Target: InlB B-repeat-containing protein, from *Listeria monocytogenes*.

Target sequence: RKGAFLSLTMDAMGGEFEDAEEQKVQNKVSGEYWEEIVPVKEDYYFDGWYLDQNFTNKFDFSLPAAVSTTIYAKWVENYTVIIPASISLNEATELKVEGINRGSKALSVGLNRTAMSVSESNKLTLSNTADTTVQCLAPLSWDGSETNPKNAILTLAPGSEITEGDAVMAIEAPENIQAGKYTGNLVFSINYE

Starting binder, the first baseline: MEFEGVKLTVYYDEDGNPTMYKITGRDPNGVEVTTTITIDANKDDPTAGLTPEQLEAYLKALQ

Structure prediction before any mutation:
């Protein structure tokens, strides 16, 4: 016996280890090294082990065992998508969709065309706010929309690591239209399949 | 705001207008958000929408 016997309690915080247990305990002698064992939680990405349940003190497995303690798994959502809430065509003619995919399914962002006033060739109808019978068209385009106007705007493949990306939709400002303010809607559908 | 494993965060400018949606999810599927597209035609043209009489008056006032 050369040092203190120490234990590390690994609380999976709703995740599971391979034996379906939600907690794992390692036992080591002082000066040995703890093993990093990664649990799984359906629909979540594992974001590390922490000494606290507020996830401010990341556990460092490179340090030798020195005290008995409990560590907690941090879980984050499988995807994040960022989409502008509004675009004024007086100021911008591009809309950027940003995504992060941490999970095991594909993430896609496309248009829900049946919820929009859009032509088969991706021309969005804008209506005059003072007289909705006065309308104009704003053509939409993005990488792949010429091949198939129904293609998703952003697709992020699943992977063992975080996948990030963005995509840009061009929105052509209508010209030579009756004076006034016009409005229309893009409806995006986010799928994680 | 959360719906069946999805969280929607709305960001606002100083005037209280929405600027950005952030959608985070644990589970699928079919989450929809709506982006408003606007254009103010002839916003920078002081003569936009003027009748011929109003246009004549405007041009005369510039002298």
């Amino acid at each position: 016996r050369k040092g203190a016997f120490l234990s590390l309690t690994m609380d999976a915080m709703g995740g599971e280890f391979e034996d379906a247990e939600e907690q794992k305990v390692q036992n080591k002698v002082s000066g040995e090294y703890w093993e990093e064992i990664v649990p799984v939680k359906e629909d979540y990405y594992f974001d590390g082990w922490y000494l606290d349940q507020n996830f401010t003190n990341k556990f460092d497995f490179s340090l030798p065992a020195a005290v008995s303690t409990t560590i907690y798994a941090k879980w984050v959502e499988n995807y994040t998508v960022i989409i502008p809430a509004s675009i004024s065509l007086n100021e911008a003619t591009e809309l950027k969709v940003e995504g992060i995919n941490r999970g095991s399914k594909a993430l896609s962002v496309g248009l829900n065309r049946t919820a929009m006033s859009v032509s088969e060739s991706n021309k969005l109808t804008l209506s005059n706010t003072a007289d909705t019978t006065v309308q104009c068209l704003a053509p939409l385009s993005w990488d792949g929309s010429e091949t198939n106007p129904k293609n998703a705007i952003l697709t992020l493949a699943p992977g063992s690591e975080i996948t990030e990306g963005d995509a840009v939709m061009a929105i052509e400002a209508p010209e030579n239209i009756q004076a006034g303010k016009y409005t229309g809607n893009l409806v995006f559908s986010i799928n994680y399949e | 705001m959360e719906f069946e494993g999805v969280k929607l965060t709305v960001y606002y400018d100083e005037d209280g207008n929405p600027t950005m949606y952030k959608i985070t999810g644990r589970d699928p599927n079919g989450v929809e958000v709506t982006t408003t597209i606007t254009i103010d035609a002839n916003k920078d043209d002081p003569t936009a929408g003027l009748t011929p009489e109003q246009l004549e008056a405007y041009l005369k006032a510039l002298q």

Every structure and every binding outcome described here comes from computational prediction; nothing was measured in a laboratory.

## I39E

What happens if I39, on the binder's strand 4, becomes glutamate?

Prediction: I39E is much less likely to bind, by the model, and the baseline stays as it is. In the baseline, I39 rests against the target's L89, P174 and Y182, and its backbone pairs with that of Y182. With glutamate, the model no longer settles on a reliable placement of the binder, so there are no new contacts to read. A likely reason is that a charged side chain is a poor substitute for an oily one in a largely nonpolar spot.

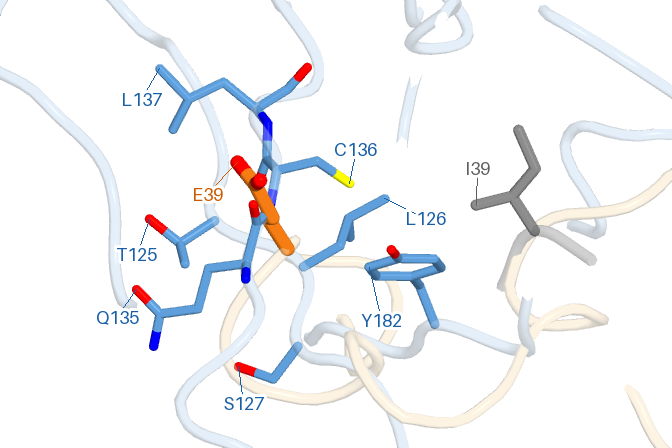
I39E, laid onto the baseline's pose, with the old side chain in gray, the new one in orange and target residues including L126, L137 and Y182 in blue. In every panel, a dashed line is a polar contact in that particular model; the discussion ignores those that don't recur across predictions.

## Y21T

Y21 sits on the binder's strand 3. Can the smaller threonine do its job?

Prediction: this variant is predicted to bind worse than the baseline, which is kept. Y21 pairs through its backbone with the target's I83, while its side chain touches A85. T21 keeps the backbone pairing but loses the A85 contact, probably because threonine is so much smaller. Elsewhere, the binder's V33 gains contact with I83 and I39 with A173, while E32 loses its touch on N112.

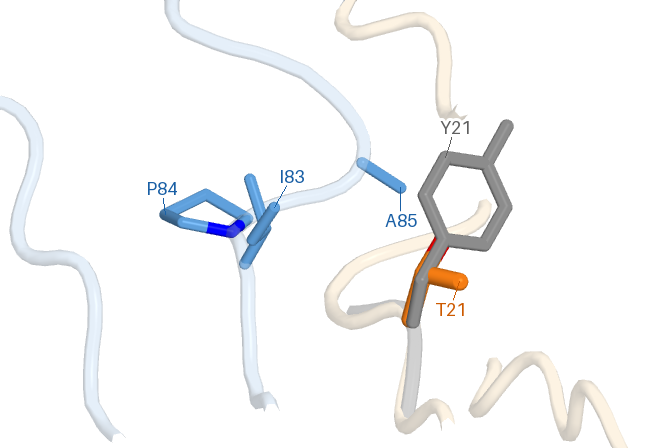
Y21T, shown with target residues I83, P84 and A85.

## T38Y

What does a large aromatic residue do in place of T38, in the middle of strand 4?

Prediction: binding is far weaker in the model, and the edit is not carried forward. T38 contributes through its backbone, which pairs with the target's I87 and L89; no side-chain contact is listed for it. With tyrosine, the predicted complex loses its dependable arrangement. The contacts alone don't say why, though the much greater bulk of tyrosine may be hard to fit here.

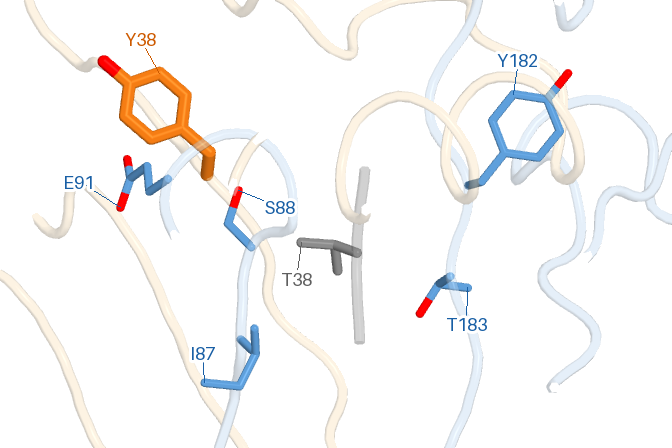
T38Y, laid onto the baseline's pose, with target residues I87, S88, E91, Y182 and T183.

## T35S

T35, also on strand 4, uses both its side chain and its backbone. Does trimming it to serine matter?

Prediction: binding is about the same, so the baseline does not change. T35's side chain hydrogen-bonds to the backbone of the target's P84 and touches A85, S86 and F188, while its backbone pairs with L186. S35 keeps all of this except the S86 contact. Serine has the same hydroxyl group as threonine, which probably explains why so little changes.

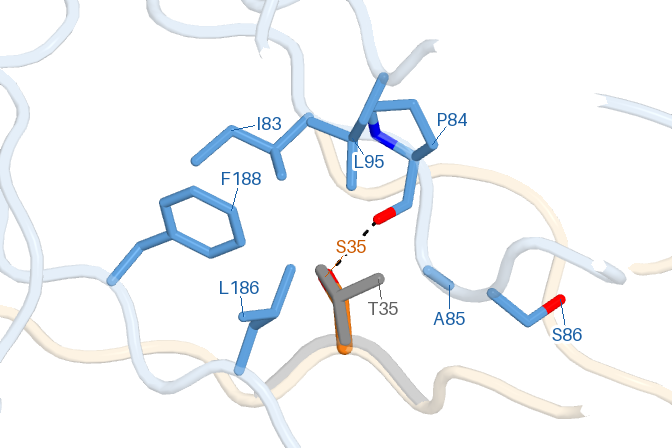
T35S, shown with target residues including P84, S86, L186 and F188.

## T19I

Near the start of strand 3, what does a greasier side chain bring in place of T19?

Prediction: T19I is expected to bind about as well as the baseline, which remains in place. T19 pairs through its backbone with the target's A85, and I19 does exactly the same. Neither side chain has a listed contact with the target, so the swap from polar to oily has little to act on.

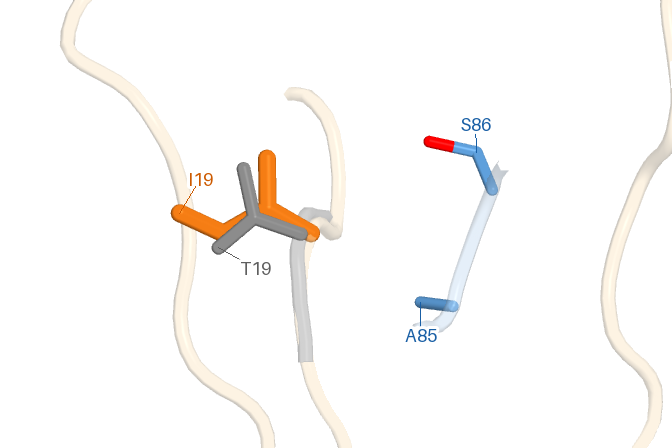
T19I, shown with target residues A85 and S86.

## I37P

I37 lies on strand 4. Can proline take its place?

Prediction: the edit is predicted to impair binding severely, and the baseline is retained. I37 nestles among the target's I87, L89, L124, L126 and L186, and its backbone pairs with G184. With proline, the model finds no trustworthy placement. Proline is both smaller than isoleucine and poorly suited to strand pairing, so either loss could be responsible; this variant cannot separate them.

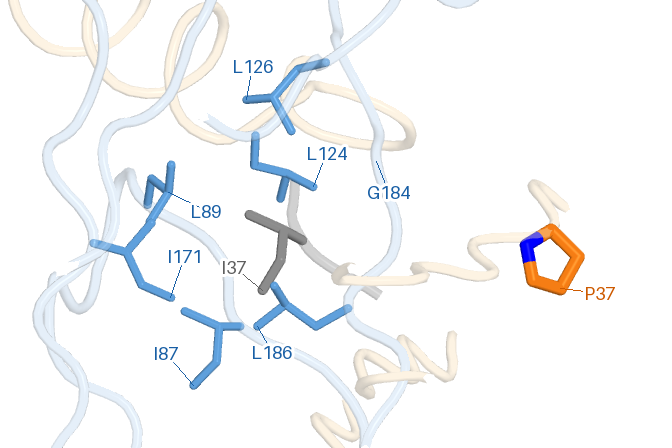
I37P, laid onto the baseline's pose, with target residues including I87, L89, L124, L126 and L186.

## E32K

What if the charge at position 32, on strand 4, is reversed from negative to positive?

Prediction: predicted binding is stronger, and E32K becomes the new baseline. E32 hydrogen-bonds to the target's N112 and touches both N112 and V187. K32 keeps only the N112 touch, so its own contacts don't explain the gain. Changes appear in the nearby loop: D27 now meets the target's D43, the backbone of P28 hydrogen-bonds to Y79, and N29 reaches N191. On strand 3, I23 loses its contact with V81. Whether the loop changes cause the improvement is unclear.

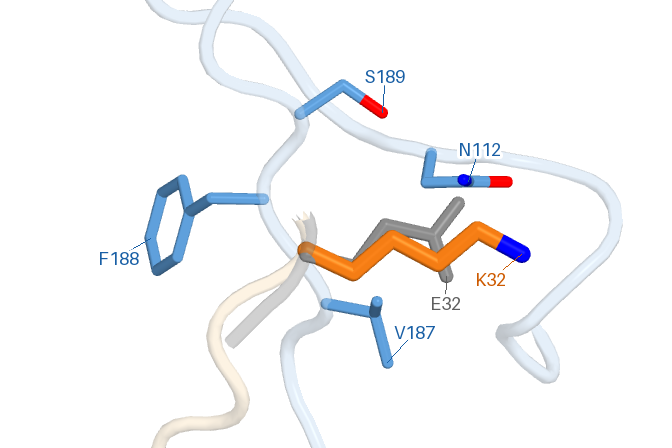
E32K, shown with target residues N112, V187, F188 and S189.

## V31P

With K32 in place, can its neighbor V31 become proline?

Prediction: the variant is less likely to bind, by the model, so K32 is kept and V31 stays. V31 pairs through its backbone with the target's I190 and also rests against it. P31 has no lasting contact with the target, which fits proline's poor aptitude for strand pairing. New salt bridges form elsewhere, from K22 to D43 and from R26 to D47, and T24 touches D43. However, R26 gives up its contacts with Y44 and E77 and its backbone hydrogen bond to N78. The new charge pairs do not make up the difference in the prediction.

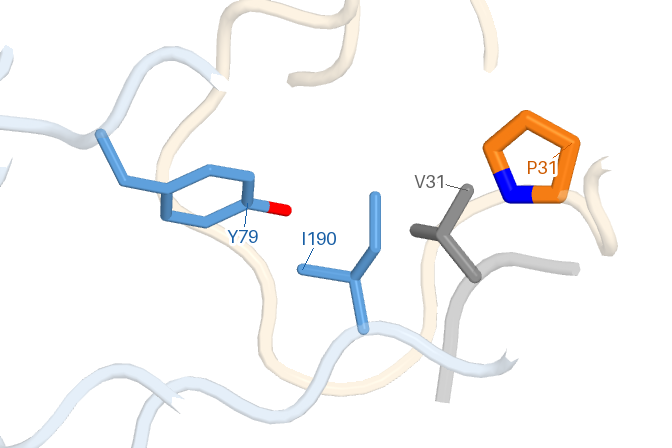
V31P, shown with target residues Y79 and I190.

## P28E

P28 sits in the loop between strands 3 and 4. What does glutamate do there?

Prediction: P28E is predicted to improve binding, and it joins E32K in the baseline. P28's backbone hydrogen-bonds to the target's Y79, and its side chain lies against the same residue. E28 keeps the backbone bond but loses the side-chain contact. On contacts alone this looks like a small loss, so the listed interactions don't account for the gain.

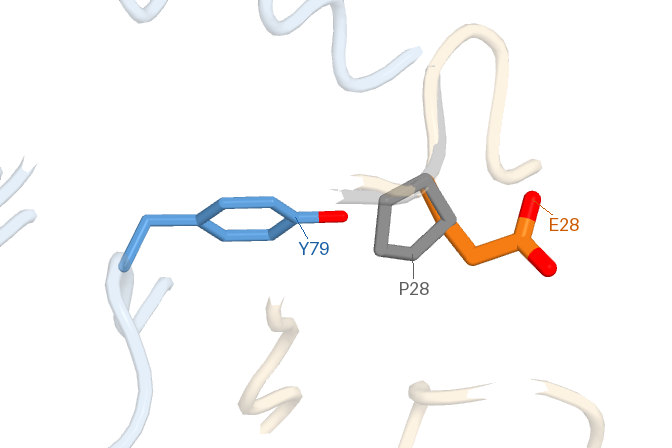
P28E, shown with target residue Y79.

## G30R

G30 opens strand 4, close to the target's E193. Would arginine help at this spot?

Prediction: binding is predicted to be weaker, and the baseline keeps its glycine. R30 does form a salt bridge with E193, but the backbone pairing between G30 and I190 disappears. The neighbors shift too: E28 loses its backbone hydrogen bond to Y79 and ends up near E193, a residue of like charge, while also touching K105. N29 loses its side-chain hydrogen bond to the backbone of Y192. One new charge pair probably does not repay these losses.

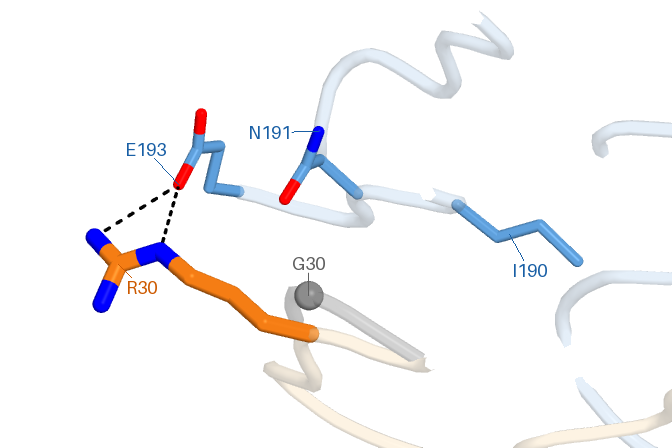
G30R, shown with target residues I190, N191 and E193.

## E28L

Does position 28 need a charge, or will leucine do as well as E28?

Prediction: there is little to choose between them in predicted binding, and E28 stays in the baseline. Both residues make the same single contact, a backbone hydrogen bond to the target's Y79. The negative charge therefore does not seem essential, which fits the absence of any listed side-chain contact for E28.

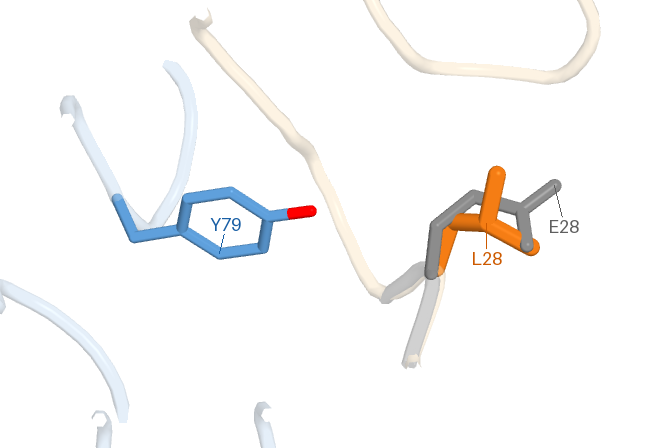
E28L, shown with target residue Y79.

## V33I

On strand 4, what does one extra carbon do at V33?

Prediction: V33I is expected to bind about equally well, and the baseline is unchanged. V33 touches the target's I83 and pairs through its backbone with F188. I33 keeps the pairing but loses the I83 contact. Both side chains are oily and similar in size, so a near tie is reasonable.

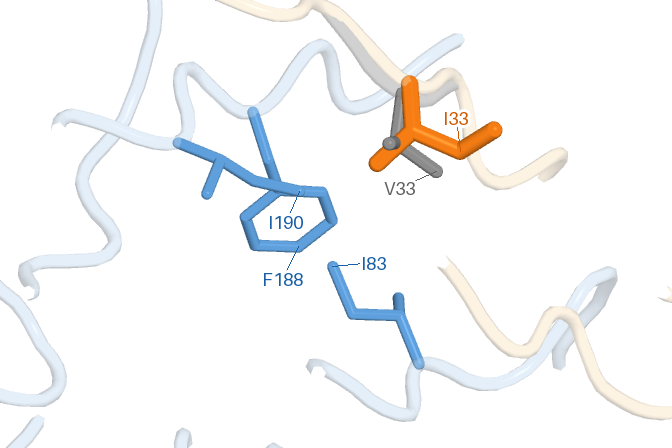
V33I, shown with target residues I83, F188 and I190.

## Y21K

Position 21 returns, this time with a long, charged side chain. Can lysine replace Y21?

Prediction: the model sees no real difference in binding, and Y21 remains. K21 preserves both the backbone pairing with the target's I83 and the contact with A85. Nearby, P18 gains a touch on A85, M20 on I82 and V33 on I190. Unlike threonine, lysine is long enough to keep the A85 contact, so reach may matter more here than an aromatic ring.

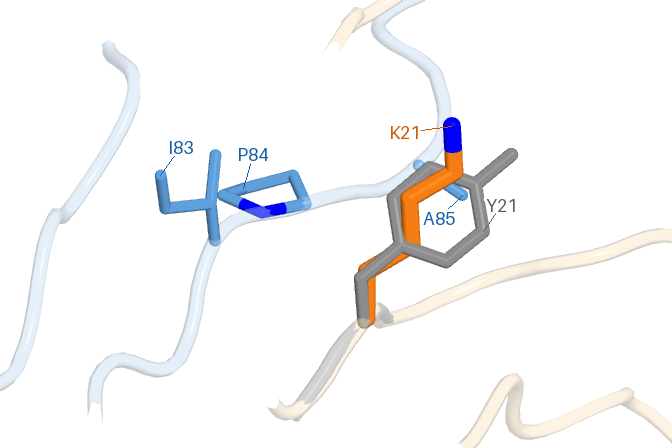
Y21K, shown with target residues I83, P84 and A85.

## D27N

D27, in the loop, sits between a target residue of like charge, D43, and one of opposite charge, K105. What if its own charge is removed?

Prediction: predicted binding is essentially unchanged, and D27 is kept. N27 still touches D43, now without the clash of like charges, but its salt bridge with K105 becomes a hydrogen bond. These two effects may roughly cancel. V33 also gains a contact with I190.

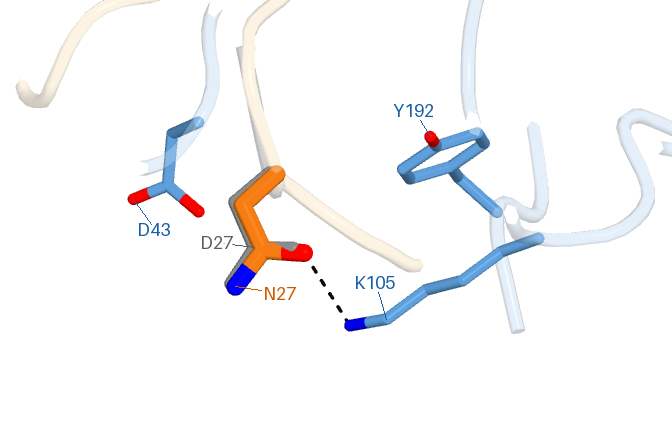
D27N, shown with target residues D43, K105 and Y192.

## G25N

G25 is at the end of strand 3. What happens when it gains a polar side chain?

Prediction: the variant is predicted to bind far worse, and G25 stays. N25 keeps the backbone pairing with the target's N78 and Y79, and adds a hydrogen bond and a side-chain contact to Y79. T24 gains a hydrogen bond to T80. The contacts therefore point the other way and don't explain the result. Glycine's lack of a side chain may be what this position needs.

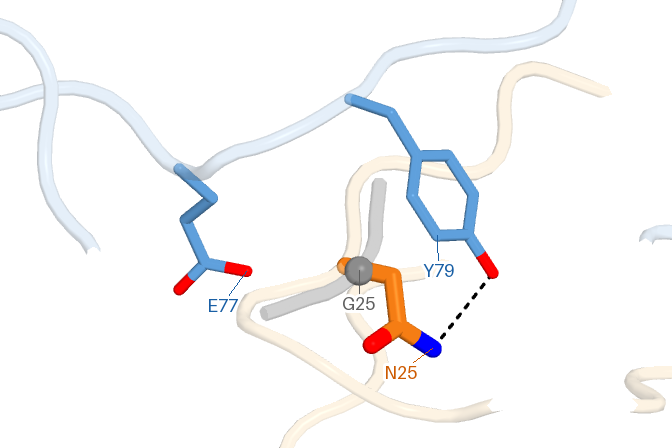
G25N, shown with target residues E77 and Y79.

## The final design

The best design carries two edits, E32K and P28E. Together they give much stronger predicted binding than the starting binder.

Final sequence: MEFEGVKLTVYYDEDGNPTMYKITGRDENGVKVTTTITIDANKDDPTAGLTPEQLEAYLKALQ

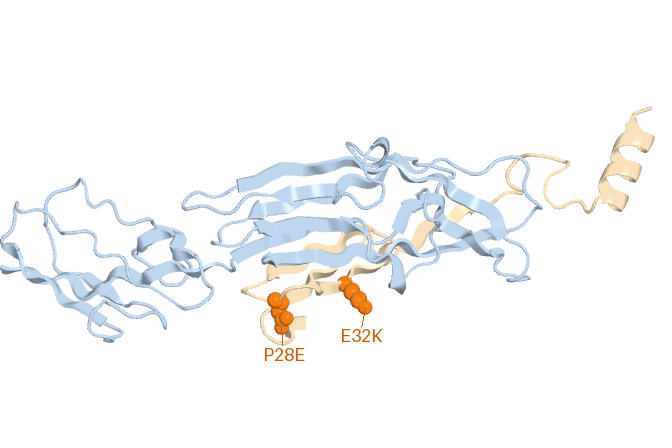
The whole final complex, with the target in pale blue, the binder in pale orange and the side chains that differ from the start as orange spheres.

## What this target wants from a binder

The predictions favor a binder whose strands 3 and 4 pair with the target's own strands. On strand 4, I37 and I39 carry the oily core of the interface, against target residues such as L89, L124, L126 and Y182. Keep them nonpolar: a charge at 39 or a proline at 37 is predicted to be very costly. Proline at 31 also looks harmful. T38 is best left small, since tyrosine fares badly there.

Other strand positions are more forgiving. Serine is tolerated at 35, where a hydroxyl is kept in both versions, as are isoleucine at 19 and at 33. Position 21 favors a side chain that reaches A85: tyrosine and lysine do, threonine does not.

Around the loop, glycine is favored at 25 and 30, even though the replacements tried there gain contacts of their own. Position 28 accepts glutamate or leucine about equally, and glutamate is predicted to beat proline. Position 27 accepts aspartate or asparagine. At 32, lysine is favored over glutamate, for reasons the contacts leave open.

The broader lesson is to protect backbone pairing and the oily core first, and not to judge an edit by its new contacts alone.